The target is the Aphanomyces protein Aste57867_17993, or possibly one domain of it.

Target sequence: MSSSMTRFQDMHVNQDNMHLIHVAQDDMKQVTIHSTASSVVEGDSDPFTLYTLIVTCPATKTWWIIKKRYSQFYKLRQYLAKMRKACKSKTLDAILQPLMKMVFPKKSIRLDTQAMVAERKAAFDNLTATLMAIRSECVFASIQHQGNEELVLQLAHACDVIEVFLQVPDLQKKEEVRHTSMVLTSPEMTALRASFNEPHSDDDAVDENDCPICLCDLDTDEKVLHMGCGHSFHEACVMQWLELKMSCPLCRQTSICGVNK

Starting binder: MSLKEKNEKLLEEAEMYLRILERHSHFDEAIEEATKSIKAQVEEAREIAKNPNLSPKEKKKLRRSLLEIIKQAKSVLRPIYDDWEESRNR

This is the structural model for those sequences.
């Protein structure tokens, strides 16, 4: 099982709370991208434009840096396109469709102009946000379809490829699980607010609901004798006492009758 | 409410706390270890509760065990609950 999907094991997802998983994953789509472009020369090669993108995720309260050039975005898009065609899955096909429908900047053999760099910057900001959204959809779909092992593996692979490309840090991955756990748990925590800080009373039900002789619960199938003084006992427990003394073992008031249950 | 019904409700409560703890167990080794211990105790209690022929003494022992499990679970959950409540204030 892929590491990207094992993070959500033991979440105890069912039909009643599946929508909360979707809410948590939708929160992960809400990223802000700020980017800059710079010209880079490596050795004797022609200059190329390096795009530095800062990804901020409010749901996890984290940020990280991505450094990519045009060809890296182009190659990723081609790889995901091949994956889409090869998978035959309607689910993965639909998830990857927004990426394929985006306008992608054309290749150019010319040196990058300021206008072309600005256009590519905007496109890569949008592409990065779209990739984050696709990743979140893959996570949700894998949980939703967890009985379909082949589909889950395909979704995990797409998710892993995107995570590597986006350089998603371990901190972000950990905080995503934390956020998802909190969202999933929130209805239960809300229901617990009134009682969570109050201890269970485990004392003194003895006086009202336990047999004073055996200290076991009167609320059983055993026959109970209720004394005139208000105290109650199991018949078997109090019979020896009553044979010797016509009185309540606790308060010693004389008692010669009571109510059976 | 019968002691059997009281025990059933306590077991449901303990199982709820266990599910919450399992969702958060990957964040901290101490929480993970405590959760494993609580899980073992809940599983033992669940098996005892399945027996329809428990004596009154056995039912009371089960009640005490379930209350202790719940006490332990609340203690482990306390920092998680506090984080949740703090996050709501932002």
């Amino acid at each position: 099982m892929s590491s990207s999907m094992t993070r959500f094991q033991d979440m105890h997802v069912n039909q009643d709370n599946m929508h909360l998983i979707h809410v948590a994953q939708d929160d992960m789509k809400q990223v802000t991208i700020h980017s800059t472009a710079s010209s880079v020369v490596e050795g004797d090669s022609d200059p190329f434009t390096l795009y530095t993108l800062i990804v901020t995720c409010p749901a996890t309260k984290t940020w990280w840096i991505i450094k990519k050039r045009y060809s890296q975005f182009y190659k990723l898009r081609q790889y995901l396109a091949k994956m889409r065609k090869a998978c035959k899955s309607k689910t993965l096909d639909a998830i990857l469709q927004p990426l394929m429908k985006m306008v992608f900047p054309k290749k150019s053999i010319r040196l990058d102009t300021q206008a072309m760099v600005a256009e590519r910057k905007a496109a890569f900001d949008n592409l990065t946000a779209t990739l984050m959204a696709i990743r979140s959809e893959c996570v949700f779909a894998s949980i939703q379809h967890q009985g379909n092992e082949e589909l889950v593996l395909q979704l995990a692979h797409a998710c892993d490829v995107i995570e590597v490309f986006l350089q998603v840090p371990d901190l972000q991955k950990k905080e995503e699980v934390r956020h998802t756990s909190m969202v999933l748990t929130s209805p239960e925590m809300t229901a617990l607010r009134a009682s969570f800080n109050e201890p269970h009373s485990d004392d003194d039900a003895v006086d009202e609901n336990d047999c004073p002789i055996c200290l076991c619960d009167l609320d059983t199938d055993e026959k109970v004798l209720h004394m005139g003084c208000g105290h109650s006992f199991h018949e078997a427990c109090v019979m020896q006492w009553l044979e010797l003394k016509m009185s309540c073992p606790l308060c010693r008031q004389t008692s010669i009758c009571g109510v059976n249950k | 409410m019968s002691l059997k019904e009281k025990n059933e409700k306590l077991l449901e409560e303990a199982e709820m706390y266990l599910r919450i703890l399992e969702r958060h167990s990957h964040f901290d080794e101490a929480i993970e270890e405590a959760t494993k211990s609580i899980k073992a105790q809940v599983e033992e209690a669940r098996e005892i509760a399945k027996n329809p022929n428990l004596s009154p003494k056995e039912k009371k022992k089960l009640r005490r065990s379930l209350l202790e499990i719940i006490k332990q679970a609340k203690s482990v959950l306390r920092p998680i609950y506090d984080d949740w409540e703090e996050s709501r204030n932002r």

All structures and binding changes described here were predicted by computer, not measured in the lab.

## Step 1

Leu10His/Arg23Tyr left predicted binding about the same, and the starting binder remained the parent. In the binder's first helix, Arg23 had touched target Met11 and Leu184 and formed a salt bridge with Glu188. Tyr23 instead lay against target His12, Leu184 and Thr185, while binder Arg19 took over the salt bridge, which may have compensated. His10 lost only a faint contact with target His200.

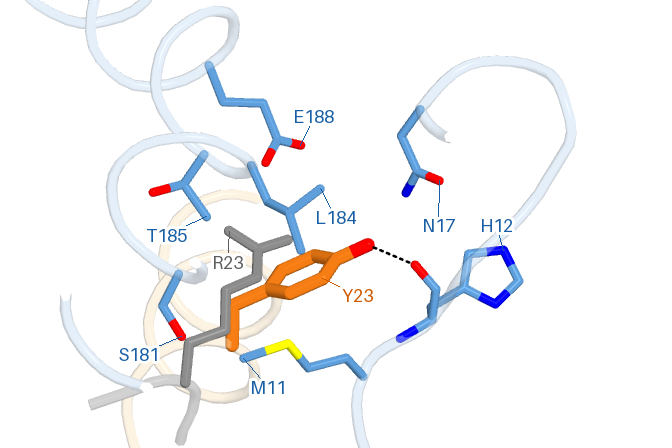
Arg23Tyr, with the old side chain in gray, the new one in orange and target residues, including Met11, His12, Leu184 and Glu188, in blue. These views use one predicted model apiece and draw its polar contacts as dashes; the description keeps to bonds found in a majority of the models.

## Step 2

Leu10Asn/Arg88Ala made no appreciable difference to predicted binding and was not kept. Asn10 gained a hydrogen bond to target His200, and Ala88, in the binder's third helix, removed a positive charge close to target Arg193. Both changes looked chemically favorable, so the contacts did not explain the flat result.

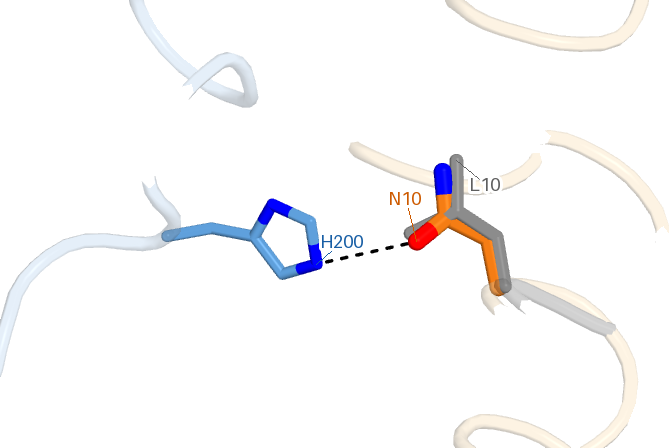
Leu10Asn beside target His200, with the old binder overlaid on the new pose.

## Step 3

With Lys60Arg/Arg78Gln, predicted binding was essentially unchanged, and the parent stayed. Binder Lys60 had formed a salt bridge with target Asp210, whereas Arg60 rested against Cys214 and Cys216 in the same loop. Gln78 kept the hydrogen bond to target Asn197 but lost contact with Phe196. New salt bridges elsewhere may have offset the losses.

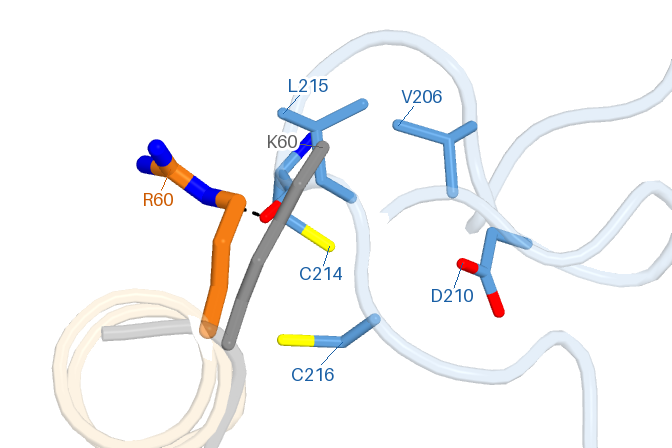
Lys60Arg with target Asp210, Cys214, Leu215 and Cys216.

## Step 4

Tyr17Trp/Arg63Val was predicted to weaken binding and was dropped. Binder Tyr17 had sat against the hydrophobic target residues Leu192 and Phe196, while Arg63 had no consistent partner. The mutant could not be placed reliably on the target, so its contacts were unknown. Tryptophan may have been too bulky for that patch.

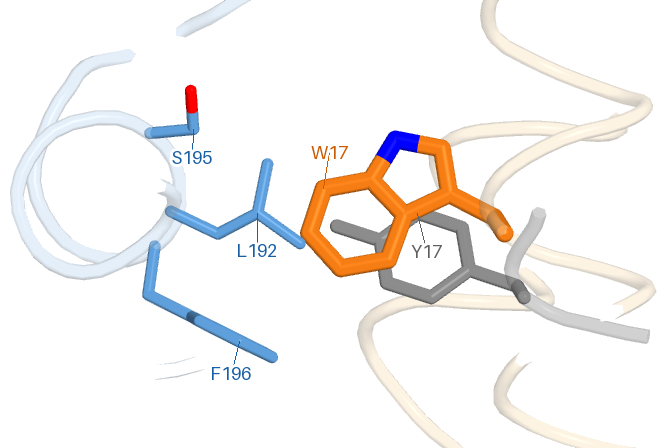
Tyr17Trp with target Leu192, Ser195 and Phe196.

## Step 5

Arg19Lys/Trp84Tyr gave weaker predicted binding and was discarded. Binder Arg19 had touched target His12. Trp84 had covered target Met182, Ser186, Met189 and Thr190, with a hydrogen bond to Ser186. A smaller ring might cover this surface less well, but the new pose was too uncertain to tell.

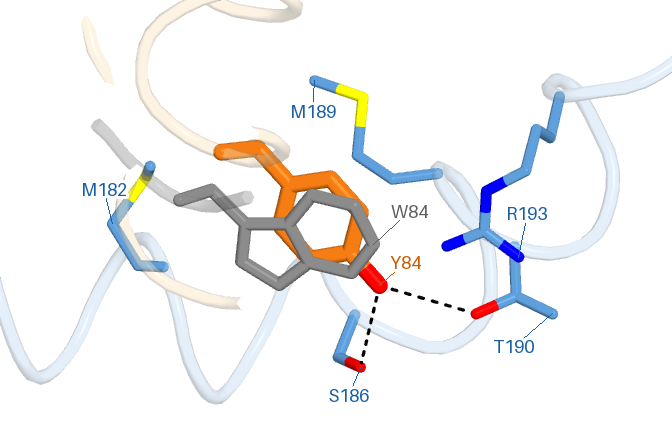
Trp84Tyr with target Met182, Ser186, Met189 and Thr190.

## Step 6

The Phe27Trp/Lys74Ile variant was predicted to bind more weakly and was set aside. Binder Phe27 had rested on target Val177, Arg178 and Ser181. Lys74 had combined contact with target Phe196 and a hydrogen bond to the Glu198 backbone, which an isoleucine side chain cannot make. No dependable pose emerged to show which mutation mattered.

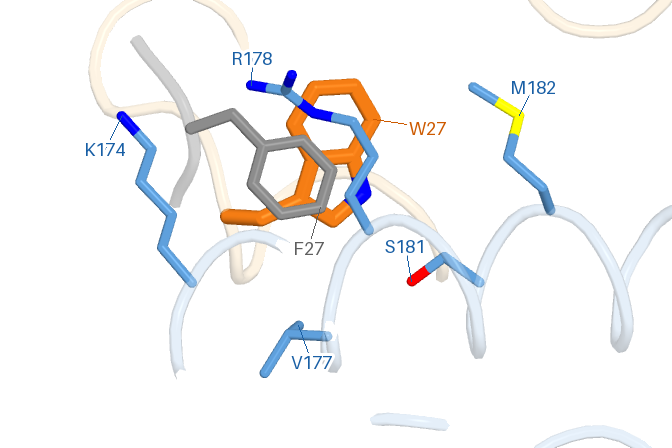
Phe27Trp with target Val177, Arg178 and Ser181.

## Step 7

Met16Lys/Glu22Lys was predicted to weaken binding, so the parent was retained. Binder Met16 had lain against target Leu192, and Glu22 had hydrogen-bonded to target His12. The mutant's placement was uncertain, but putting a charge beside a hydrophobic leucine was one plausible cost, and reversing the charge at position 22 another.

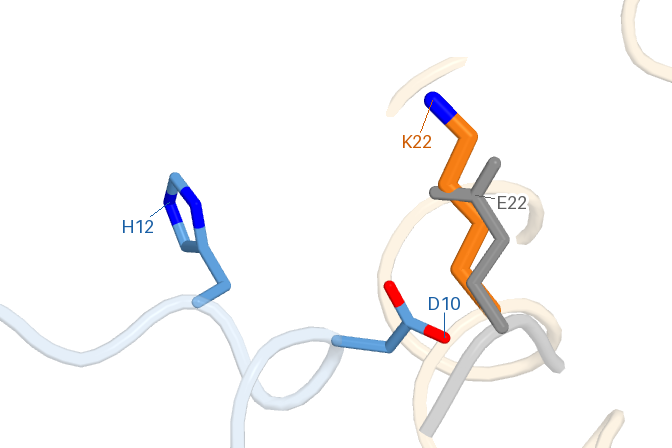
Glu22Lys with target Asp10 and His12.

## Step 8

Tyr17Phe/Glu68Ser was predicted to strengthen binding greatly and became the parent. Binder Phe17 kept tyrosine's contacts with target Leu192 and Phe196, and position 68 had no consistent contact before or after. Nearby, binder Glu13 gained contact with target Leu192 and a hydrogen bond to Ser195, and Met16 reached Glu188, though a few third-helix contacts disappeared. Removing the hydroxyl may have let the ring settle better on the hydrophobic patch, but Ser68 could also have contributed.

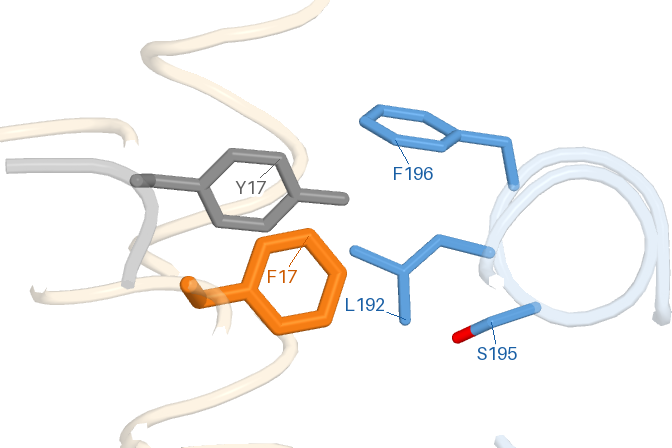
Tyr17Phe with target Leu192, Ser195 and Phe196.

## Step 9

For Arg23Ser/Tyr81Ile, predicted binding was weaker, and the parent stood. Binder Ser23 kept only its backbone hydrogen bond to target Ser181, losing arginine's contacts with Met11, Leu184, Thr185 and Glu188. Binder Tyr81 had spanned target Met189, Arg193 and Phe196, but Ile81 reached only Phe196. Both replacements were probably too short, whereas the larger Tyr23 had been tolerated in step 1.

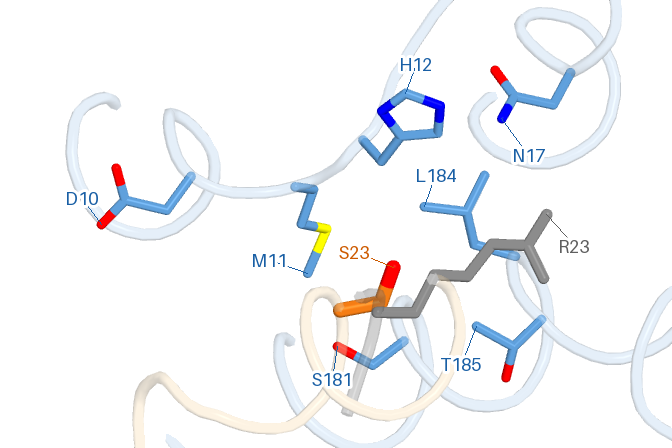
Arg23Ser with target Met11, Ser181, Leu184 and Thr185.

## Step 10

Arg19Trp/Tyr81Leu was predicted to bind much more weakly and was rejected. Binder Trp19 touched target Thr185 and Glu188 but could not reproduce the parent's salt bridge to Glu188. Leu81 retained target Met189 and Phe196 and lost Arg193, as isoleucine had. Binder Glu13 also lost its contacts with target Leu192 and Ser195, so the damage seemed to spread beyond the mutated sites.

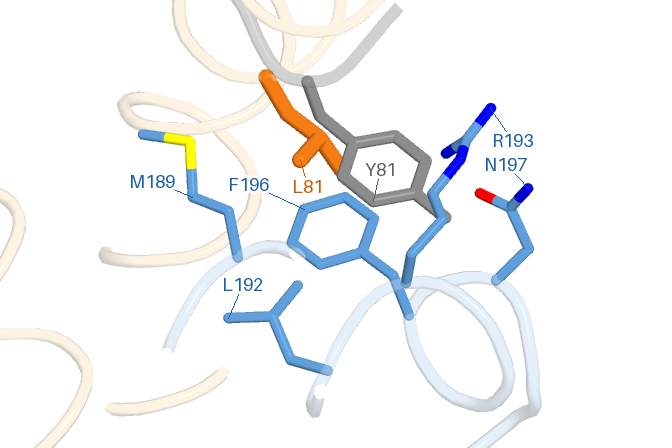
Tyr81Leu with target Met189, Arg193 and Phe196.

## Step 11

Lys74Trp/Trp84Ala made predicted binding far weaker and was not carried forward. In this parent, binder Lys74 touched target Phe196 and hydrogen-bonded to the Ser195 backbone, while Trp84 stretched from target Met182 to Arg193. The mutant had no trustworthy pose. Alanine could hardly fill the space left by tryptophan, and position 74 again lost its amine, so either mutation could have been costly.

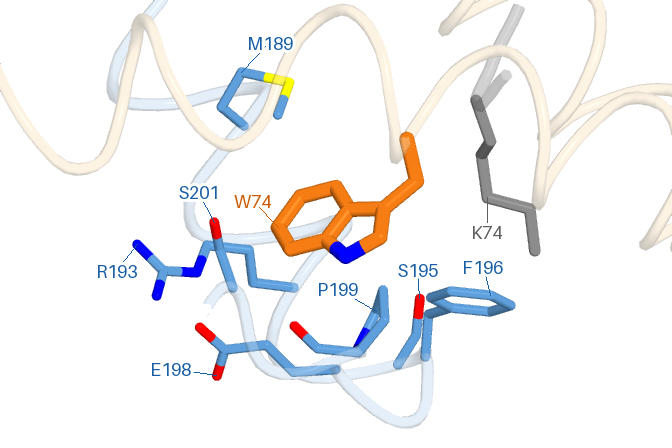
Lys74Trp with target Ser195, Phe196 and Glu198.

## Step 12

Arg19Leu/Ile20Leu was predicted to weaken binding, leaving the parent in place. Binder Leu20 added target Met189 and Leu192 to isoleucine's contacts with Thr185 and Glu188. Leu19 still touched target Glu188 but formed no salt bridge. The lost charge pair may have outweighed the extra hydrophobic contact.

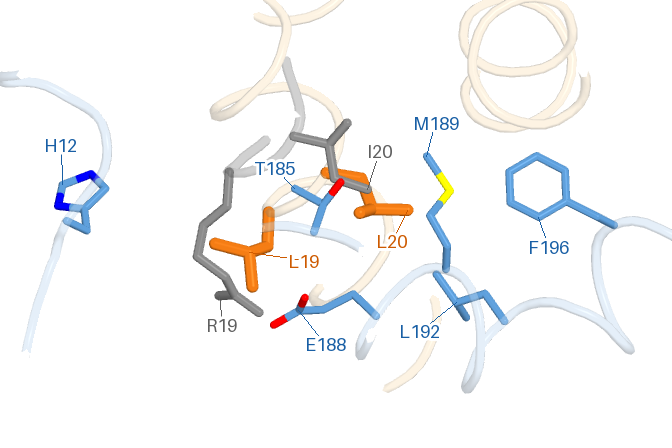
Arg19Leu/Ile20Leu with target Thr185, Glu188, Met189 and Leu192.

## Step 13

Ser75Glu/Asp83Glu was predicted to bind more tightly and became the new parent. Neither original residue, both in the binder's third helix, had a consistent target contact, and Glu75 gained none. Glu83, one carbon longer than aspartate, formed a salt bridge with target Arg178 and touched Met182. That extra reach was the likelier explanation, although the mutations were not tested separately.

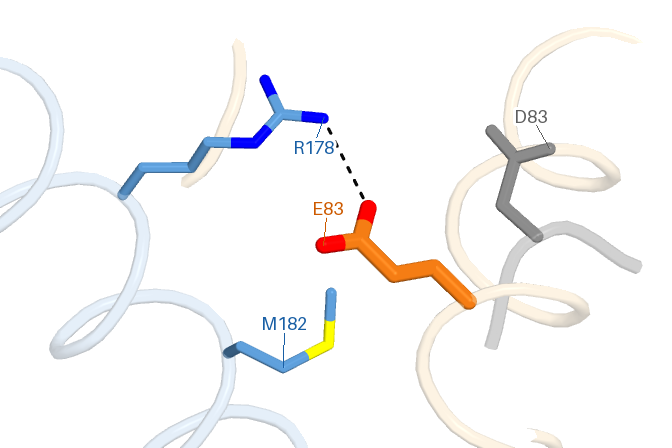
Asp83Glu with target Arg178 and Met182.

## Step 14

With Phe27Leu/Lys71Arg, predicted binding was weaker, and the pair was dropped. Binder Leu27 touched target Val177 and Arg178, just as phenylalanine had. Binder Lys71 had contacted target His200 and formed a salt bridge with Asp202, but Arg71 did neither. The visible loss was therefore at position 71, though a poorer fit of leucine remained possible.

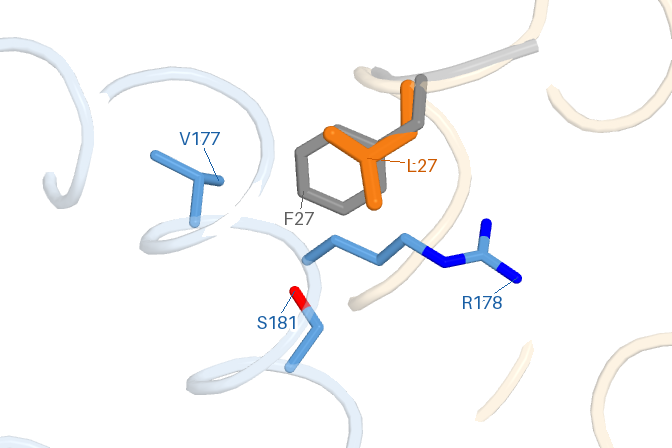
Phe27Leu with target Val177, Arg178 and Ser181, with the old binder overlaid on the new pose.

## Step 15

His24Leu/Glu33Lys was predicted to strengthen binding and was kept. Binder His24 had touched target Ser181 and Met182 and hydrogen-bonded to Thr185. Leu24 lay against Ser181 and Thr185 without that bond, while position 33, in the second helix, stayed out of steady contact. Binder Met16, Ile20 and Arg23 gained contacts with target Ala191, Met189 and Thr185, respectively, and binder Arg19 and Glu22 left target His12. Leucine may have seated the first helix more snugly, but an indirect effect of Lys33 was also possible.

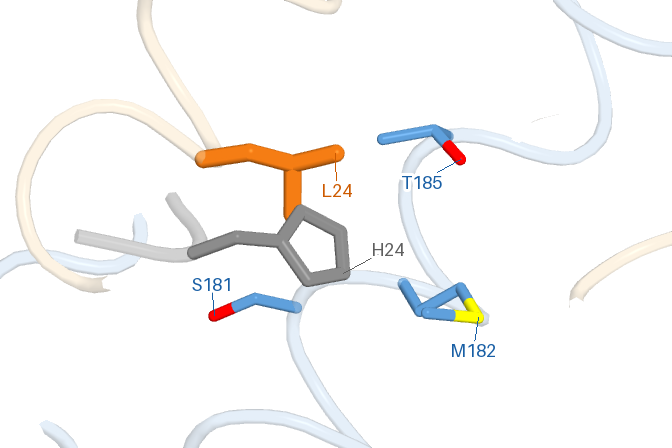
His24Leu with target Ser181, Met182 and Thr185.

## What the predictions favor

The best design carried Tyr17Phe/His24Leu/Glu33Lys/Glu68Ser/Ser75Glu/Asp83Glu. It was predicted to bind far more tightly than the starting binder, with a confidently modelled interface.

Final binder: MSLKEKNEKLLEEAEMFLRILERLSHFDEAIEKATKSIKAQVEEAREIAKNPNLSPKEKKKLRRSLLSIIKQAKEVLRPIYDEWEESRNR

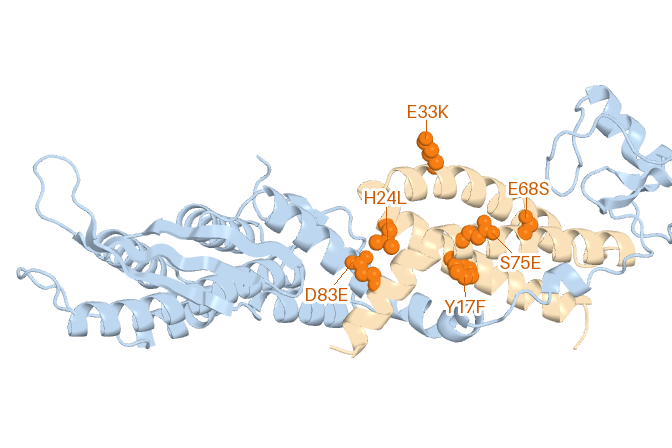
The final complex, with the target in pale blue, the binder in pale orange and the mutated side chains as orange spheres.

Because mutations came in pairs, preferences at single positions remain inferences. The predictions favor covering the target's helical surface from Val177 to Phe196 with the binder's first and third helices. On the first, that means hydrophobic side chains at binder positions 16, 20 and 24, phenylalanine at 17 against target Leu192 and Phe196, and phenylalanine at 27 against Val177 and Arg178. On the third, it means broad aromatic rings, with binder Tyr81 and Trp84 both meeting target Met189 and Arg193.

Around this core, the predictions favor polar side chains long enough to reach a partner: binder Arg19 to target Glu188, Glu83 to Arg178, and Lys74 to the backbone near Phe196. Binder position 23 appears to need a large side chain, and lysine is the safer choice at 71.

The changes to avoid are those found in designs with weaker predicted binding: shrinking binder residues 23, 81 or 84, enlarging 17 or 27 to tryptophan, placing a charge at 16, and replacing Arg19 or Lys74. Contacts with target His12 appear dispensable, since the best design gave them up.